# Substitutions in a minibinder against UbiT

The target was ubiquinone biosynthesis accessory factor UbiT.

Target sequence: MTFTGMLFPLLRRLPEAPPGQALALALNLVRQRLWPDEDFGWLQARRIRFEVADLGRGVTVGFAGGRFRGEAPPADVTFAASFADYWAIARRDADPDTLFFQRRLTISGDTELGLQLKNLLDATDWAPLLALLPAPLRPAAV

Starting binder: DIFIKIFFKSYELYYRFFKKNEDGGDEEKEEKAAIAFLIAIIAVISGNEEIAIEKVLELYKLLNN

Predicted structure:
Amino acid sequence: MTFTGMLFPLLRRLPEAPPGQALALALNLVRQRLWPDEDFGWLQARRIRFEVADLGRGVTVGFAGGRFRGEAPPADVTFAASFADYWAIARRDADPDTLFFQRRLTISGDTELGLQLKNLLDATDWAPLLALLPAPLRPAAV
Amino acid sequence: DIFIKIFFKSYELYYRFFKKNEDGGDEEKEEKAAIAFLIAIIAVISGNEEIAIEKVLELYKLLNN
Repeated sequence: MTFTGMLFPLLRRLPEAPPGQALALALNLVRQRLWPDEDFGWLQARRIRFEVADLGRGVTVGFAGGRFRGEAPPADVTFAASFADYWAIARRDADPDTLFFQRRLTISGDTELGLQLKNLLDATDWAPLLALLPAPLRPAAV
Repeated sequence: DIFIKIFFKSYELYYRFFKKNEDGGDEEKEEKAAIAFLIAIIAVISGNEEIAIEKVLELYKLLNN
């Protein structure tokens, strides 16, 4: 049994809010480096869910008061992809647009908002976020 | 399995911090704890025991200071 296979049944029991808040705080830390020209007015009071498709669990984040925060479902838009595909996006080994056409990244809910987000993510250089990791954990292609 | 234990310990420690600050506590400490938690998770997934343990200890220190 792989580590992922052992972990997945246990993950289904854990609350989603703590990891969602952790992700939001990390994004806030590097937000200006990721998106220097973005004020996210179009995201105000909206919730975005990133679901791991093979688990049916994920995290939900929103934007309010000029910052990201962890939120509870339901969300205005939900992205679903495998964990590996999310990691590939972050490493620039795959782009969201290609995965969307291949049906490996799906968008549900407010599709117009979802496509706007997909275009933002497609243009994002994740290097500032990945730089928060110690060197041994960083992707080699960074 | 040592990595499963490390994962749940990191989650347990961050969850206590998360609940402690649920009502708008110390955002700087919460930020540091969140980063350590995320690094611990990635270290576990990557099989890096040394970094995973280091970040669990960092979470413990943040909770107790």

All structures and binding effects described here were computed, and none should be taken as an experimental measurement.

## Helix 2 and the target's C-terminal segment

Versus the template (the best design so far, initially the starting binder), the variant with Ile39 to Trp and Ile42 to Met was predicted to be a far weaker binder. On binder helix 2, Ile39 had touched target Pro134, and Trp also reached Leu132 and Leu133. Met42 kept target Trp87 but lost Leu133 and Leu137. Either the bulky ring or the loss of isoleucine's branched shape could have spoiled the fit.

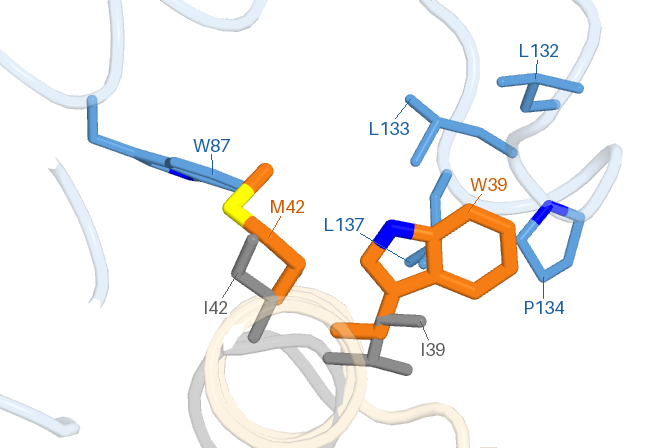
Ile39 to Trp and Ile42 to Met beside target Trp87, Leu132, Leu133, Pro134 and Leu137, with old side chains gray, new ones orange and target residues blue. Only one of the repeated predictions is pictured each time, with dashes for its possible hydrogen bonds; the text goes by what most predictions agree on, which may be fewer bonds.

Predicted affinity for Ala43 to Met was severely compromised. The alanine, also on helix 2, had rested against target Leu137, and the variant could not be placed reliably on the target. There may have been room for little more than a methyl group.

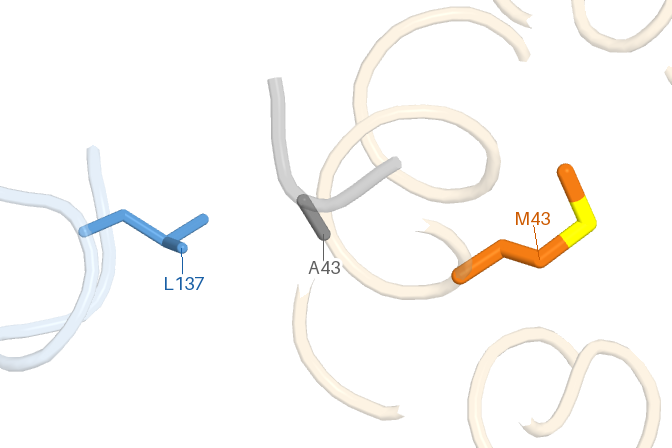
Ala43 to Met, laid onto the template's pose, beside target Leu137.

## Helices 1 and 2 along the target's N-terminal region

With Phe8 to Tyr and Phe37 to Arg, the binder's affinity was expected to fall sharply. Phe8 on helix 1 had contacted target Leu10 and Leu14, while Phe37 on helix 2 had met target Pro19 and Ala22. No dependable binding mode emerged. Both substitutions put polar groups at nonpolar sites, a plausible cost because burying a hydroxyl or a charge strips it of water.

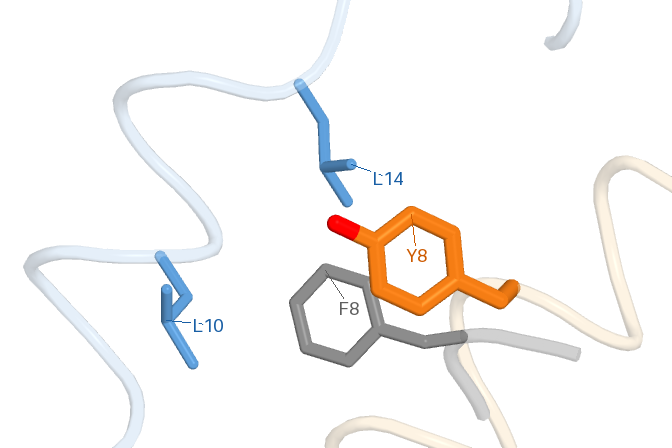
Phe8 to Tyr beside target Leu10 and Leu14.

The modelled complex bearing Ile4 to Phe was looser than the template's. This helix 1 residue extended its reach from target Met6 to Leu7 and Leu10 as well. However, binder Phe3 lost target Phe3, and binder Phe8 traded target Leu14 for Leu7, suggesting that the ring gained surface by unsettling its neighbours.

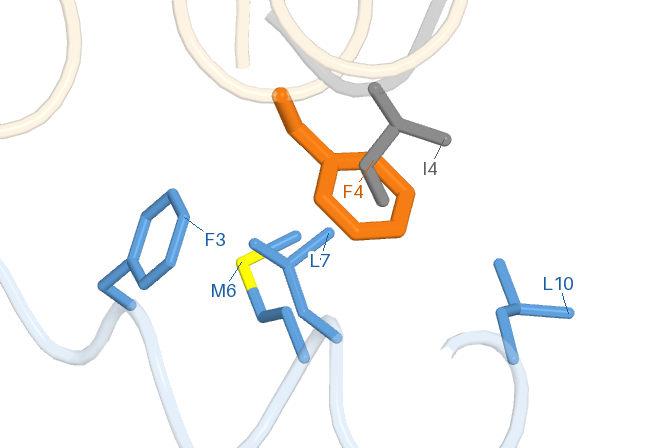
Ile4 to Phe among target Phe3, Met6, Leu7 and Leu10.

Against the template, the variant with Phe18 to Tyr and Val44 to Arg was predicted to be the weaker binder. On helix 1, Tyr18 retained target Pro18 and Gln21 but lost Ala17. On helix 2, Val44 had lain against target Phe3, whereas Arg found no lasting partner. A charge seemed poorly suited to that hydrophobic spot, though it was not tested alone.

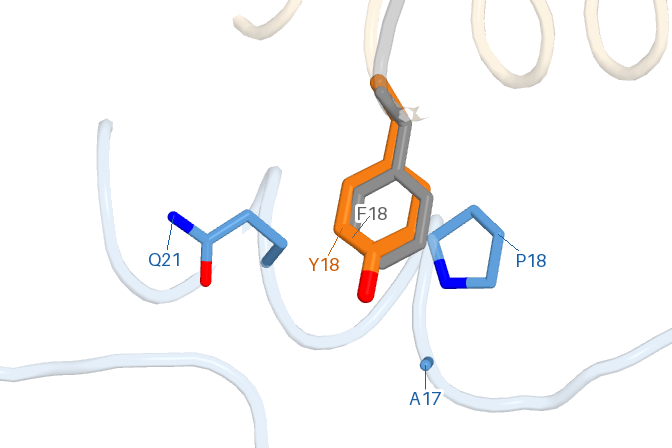
Phe18 to Tyr beside target Ala17, Pro18 and Gln21.

For Phe18 to Lys with Ala34 to Ser, computed affinity was reduced. Lys18 gave up the ring's contacts with target Ala17, Pro18 and Gln21. Ser34 on helix 2 stayed against target Ala22 and Leu25, as alanine had. The cost could have come from the missing aromatic surface, a hydroxyl among nonpolar side chains, or both.

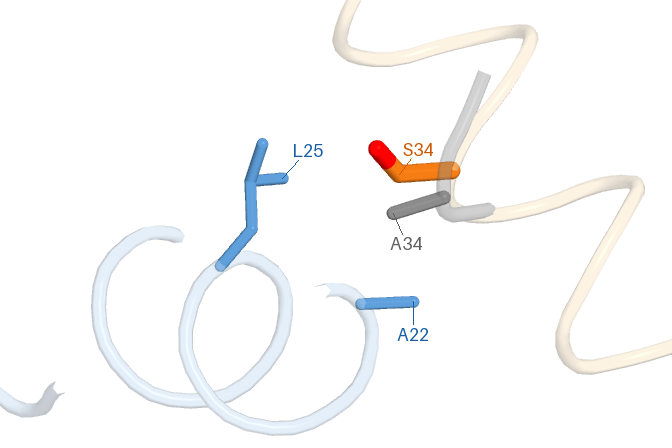
Ala34 to Ser beside target Ala22 and Leu25.

When the binder carried Phe7 to Val and Leu38 to Phe, its predicted affinity fell. Phe7 on helix 1 had spanned target Leu7, Leu11 and Leu14, but valine reached only Leu7. Phe38 on helix 2 kept target Ala22 and added Leu23. Shortening the side chain over the target's leucines may have cost more than the new ring returned.

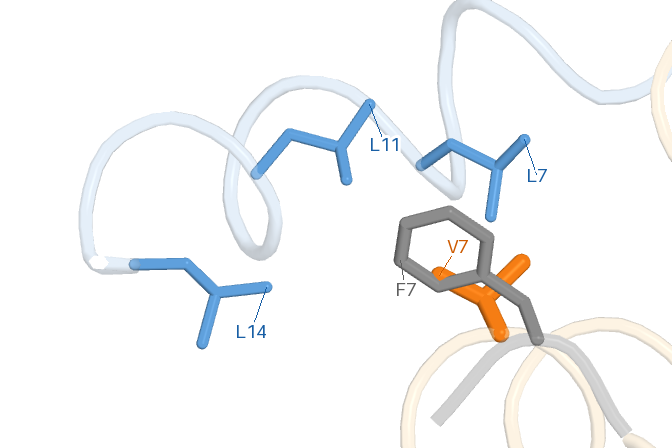
Phe7 to Val beside target Leu7, Leu11 and Leu14.

## Helix 2's contact face and the target's Pro18 region

The complex bearing Ile42 to Met and Ser46 to Tyr was predicted to be much looser than the template's. Binder Ile42 had nestled among target Trp87, Leu133 and Leu137, while binder Ser46 had only grazed that last leucine. The variant's placement was too uncertain to show whether the flexible methionine or the large tyrosine was responsible.

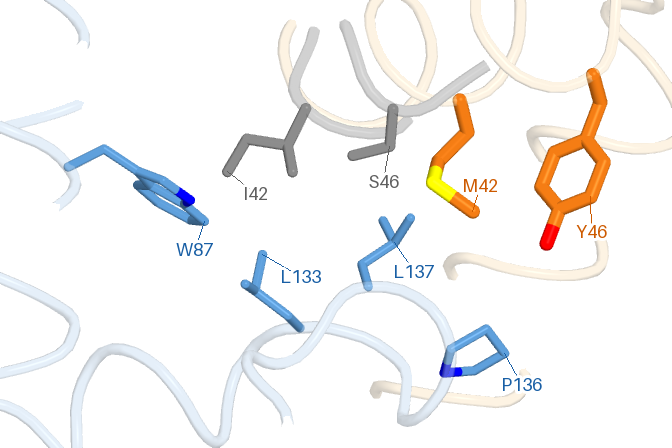
Ile42 to Met and Ser46 to Tyr, laid onto the template's pose, near target Trp87, Leu133, Pro136 and Leu137.

Compared with the template, Ile39 to Phe alone gave a far weaker predicted binder. Like the earlier tryptophan, the ring added target Leu132 and Leu133 to isoleucine's contact with Pro134. The contacts did not explain the loss, but both variants suggested that an aromatic ring fitted poorly here despite touching more of the target.

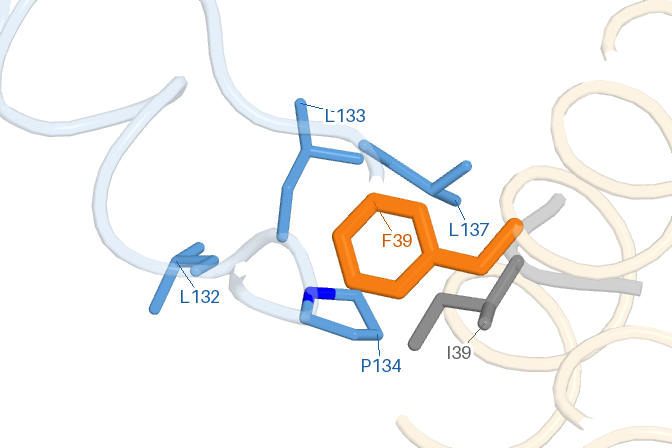
Ile39 to Phe beside target Leu132, Leu133, Pro134 and Leu137.

Modelled affinity for Ala34 to Leu with Val44 to Tyr was badly compromised. Binder Ala34 had sat against target Ala22 and Leu25, and binder Val44 against target Phe3. No trustworthy arrangement of the complex was found, so crowding by either larger side chain remained a guess.

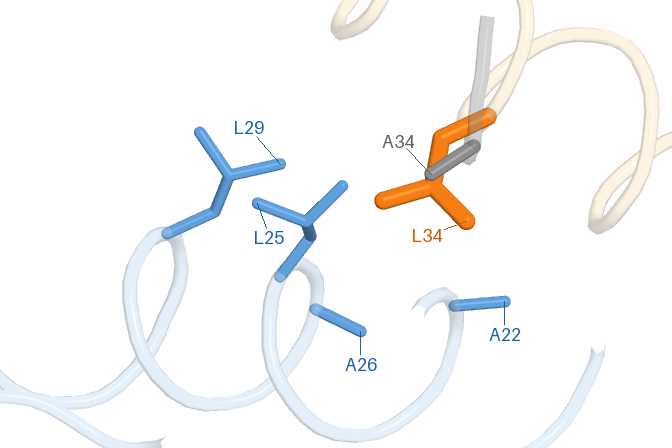
Ala34 to Leu among target Ala22, Leu25, Ala26 and Leu29.

Given Phe18 to Tyr and Ile45 to Met, the binder's affinity was expected to rise, and this variant became the template. Tyr18 kept the ring's contacts with target Ala17, Pro18 and Gln21. On helix 2, Ile45 had touched only target Phe83, whereas Met also reached target Phe3 and Trp87. Binder Asn48 picked up target Leu137 too. A longer, flexible side chain plausibly suited the aromatic cluster, although neither substitution was tested alone.

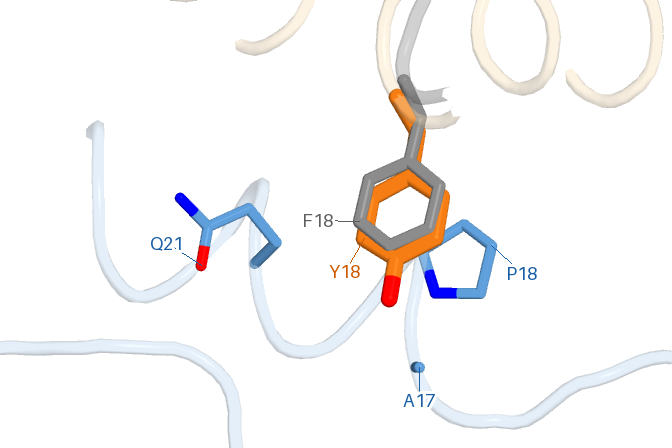
Phe18 to Tyr with target Ala17, Pro18 and Gln21.

The computed complex bearing Tyr14 to Trp was tighter than the new template's, and the substitution was carried forward. On helix 1, tyrosine had contacted target Pro18 and Ala22. Tryptophan kept these, extended to target Gln21 and Leu25, and hydrogen bonded to the Pro18 backbone. The indole probably helped by offering a broad nonpolar face along with an NH donor.

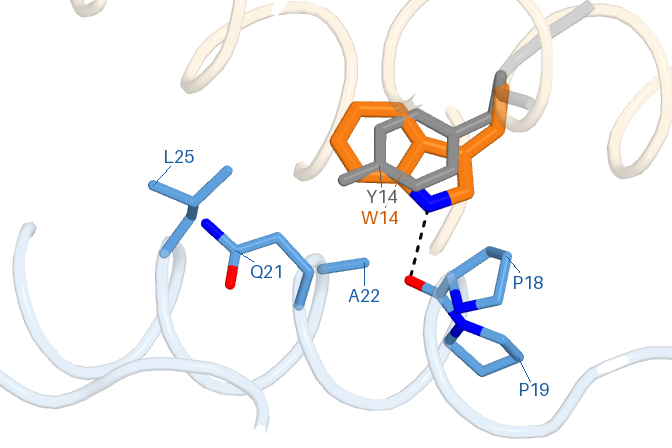
Tyr14 to Trp among target Pro18, Pro19, Gln21, Ala22 and Leu25.

## Around the target's proline-rich stretches

Versus the template, the Asn48 to Asp variant was predicted to bind more weakly. Asparagine, in the loop after binder helix 2, had leaned on target Leu137, while aspartate only brushed Pro136 and Leu137. Binder Ala43 also lost target Leu137, and binder Ile35 exchanged target Ala26 and Leu29 for Leu132. A negative charge beside this nonpolar patch may have shifted how the helix sat.

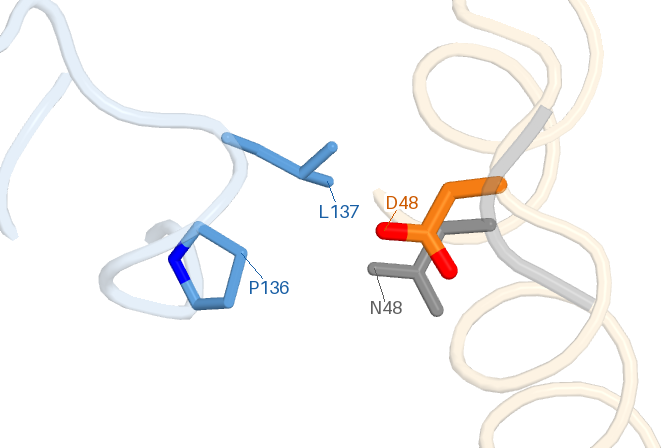
Asn48 to Asp beside target Pro136 and Leu137.

Predicted affinity for Tyr11 to Leu with Glu30 to Lys was improved, and both entered the template. Tyr11 on helix 1 had covered target Leu14, Pro15, Pro18 and Pro19 and hydrogen bonded to the Pro15 backbone. Its replacement scarcely reached target Leu11 and Leu14, but binder Tyr15 took over the hydrogen bond and gained target Leu14. Lys30 on helix 2 touched target Leu25, as glutamate had. The handover may have made Tyr11 dispensable, but the contacts did not show which substitution brought the gain.

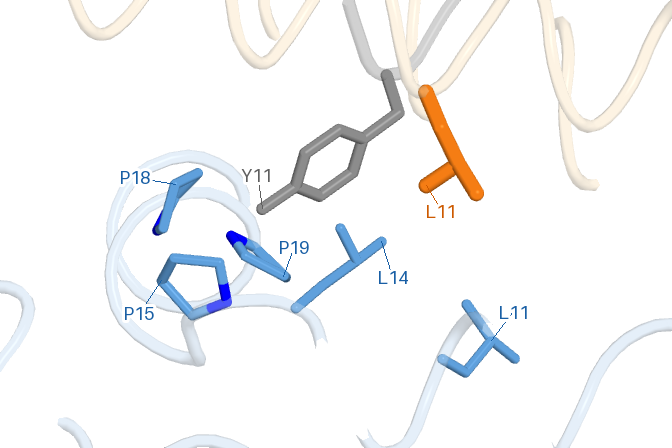
Tyr11 to Leu near target Leu11, Leu14, Pro15, Pro18 and Pro19.

With Phe37 to Ile and Met45 to Phe, the binder's affinity was expected to drop steeply. Binder Phe37 had contacted target Ala22, and binder Met45 had fitted among target Phe3, Phe83 and Trp87. The variant had no reliable bound position. A rigid ring may have failed to fit where methionine could bend, though removing the ring at position 37 could also have mattered.

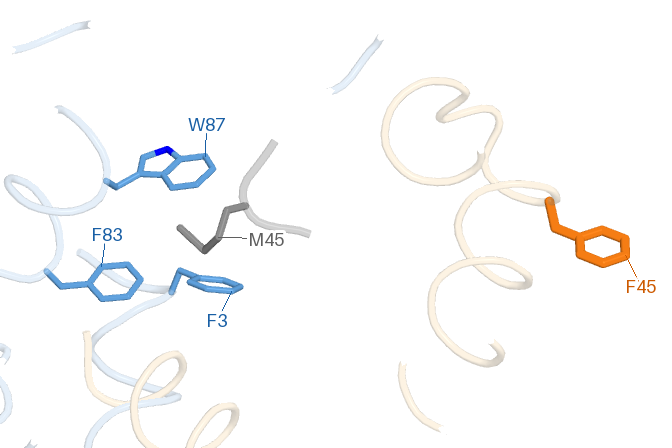
Met45 to Phe, laid onto the template's pose, among target Phe3, Phe83 and Trp87.

The modelled complex bearing Ile51 to Val was far looser than the template's. On helix 3, valine still touched target Pro134, Pro136 and Leu137. Elsewhere, binder Ile42 lost target Leu137, and binder Glu27 lost its salt bridge to target Arg67. Isoleucine's extra carbon may have helped seat the whole binder, since its removal had effects well beyond the site.

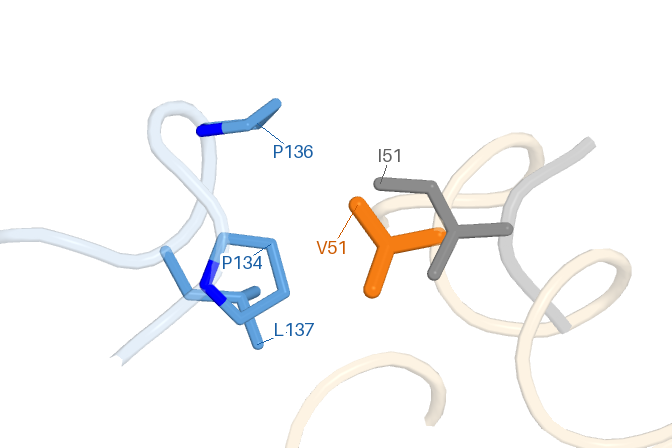
Ile51 to Val beside target Pro134, Pro136 and Leu137.

Relative to the template, Phe3 to Leu with Trp14 to Tyr made a much weaker predicted binder. On helix 1, binder Phe3 had only skimmed target Phe3, and leucine made no persistent contact. Tyr14 matched tryptophan's contacts with target Pro18 and Ala22, including the backbone hydrogen bond, but binder Lys30 lost target Leu25 and binder Phe37 lost target Ala22. Tryptophan's earlier advantage may therefore have owed more to size than to that bond, although the accompanying substitution clouded the comparison.

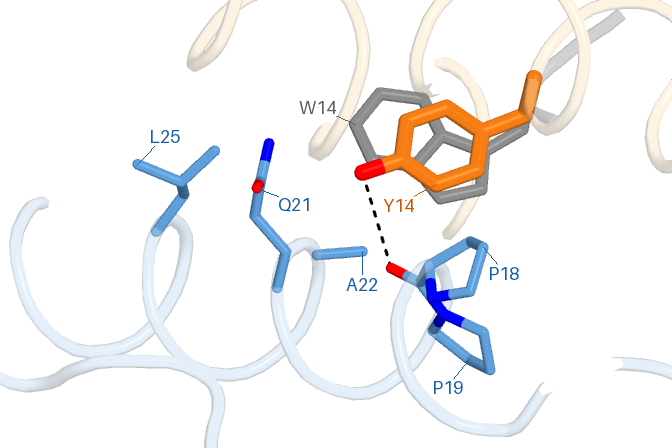
Trp14 to Tyr among target Pro18, Pro19, Gln21, Ala22 and Leu25.

Computed affinity for Ala34 to Val with Ile51 to Val was heavily compromised. Binder Val34 kept target Ala22 and Leu25, while binder Val51 held target Pro136 and Leu137 but lost Pro134. The salt bridge to target Arg67 disappeared again. Since Ile51 to Val had been very costly alone, this said little about position 34.

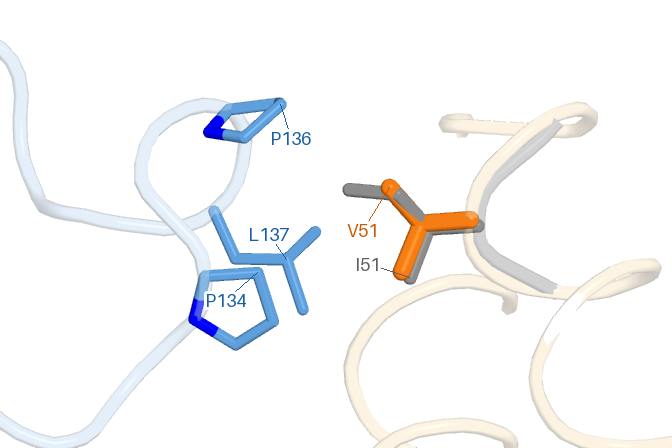
Ile51 to Val with target Pro134, Pro136 and Leu137.

## The whole interface

The best design carried Tyr11 to Leu, Tyr14 to Trp, Phe18 to Tyr, Glu30 to Lys and Ile45 to Met. It was predicted to bind far better than the starting binder, with a confidently modelled interface.

Final binder: DIFIKIFFKSLELWYRFYKKNEDGGDEEKKEKAAIAFLIAIIAVMSGNEEIAIEKVLELYKLLNN

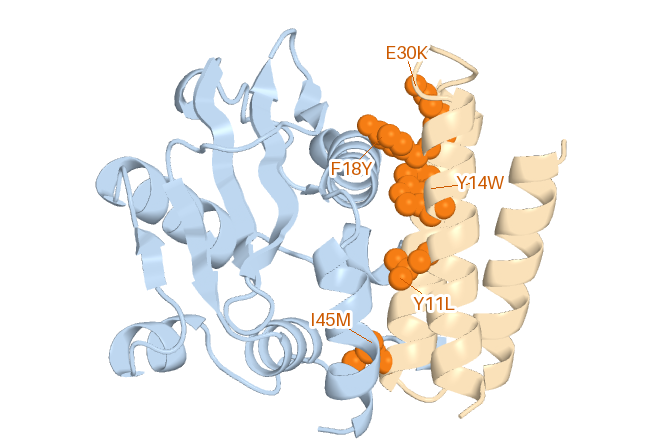
The final complex, with the target pale blue, the binder pale orange and side chains that differ from the start as orange spheres.

The predictions favored a mostly hydrophobic face with aromatic rings along binder helix 1. Phe7 and Phe8 covered the target's N-terminal helix, while Trp14, Tyr15 and Tyr18 gathered around target Pro18, with hydrogen bonds to the backbone of target Pro15 and Pro18. Trp14 was the only gain shown by a single substitution.

On binder helices 2 and 3, the predictions mainly favored aliphatic side chains of closely matched size: Ile39 at target Pro134, Ala43 at target Leu137 and Ile51 against both, with neutral Asn48 in the connecting loop. Paired substitutions gave less direct support for the binder's small Ala34, aromatic Phe37, branched Ile42 and Val44, and flexible Met45 among the target's aromatic residues. The best design also retained the salt bridge from binder Glu27 to target Arg67.

The clearest things to avoid in the binder were rings at positions 4 and 39, a long side chain at 43, a negative charge at 48 and a shorter side chain at 51. Variants that included a positive charge at 18, 37 or 44 were also predicted to bind more weakly.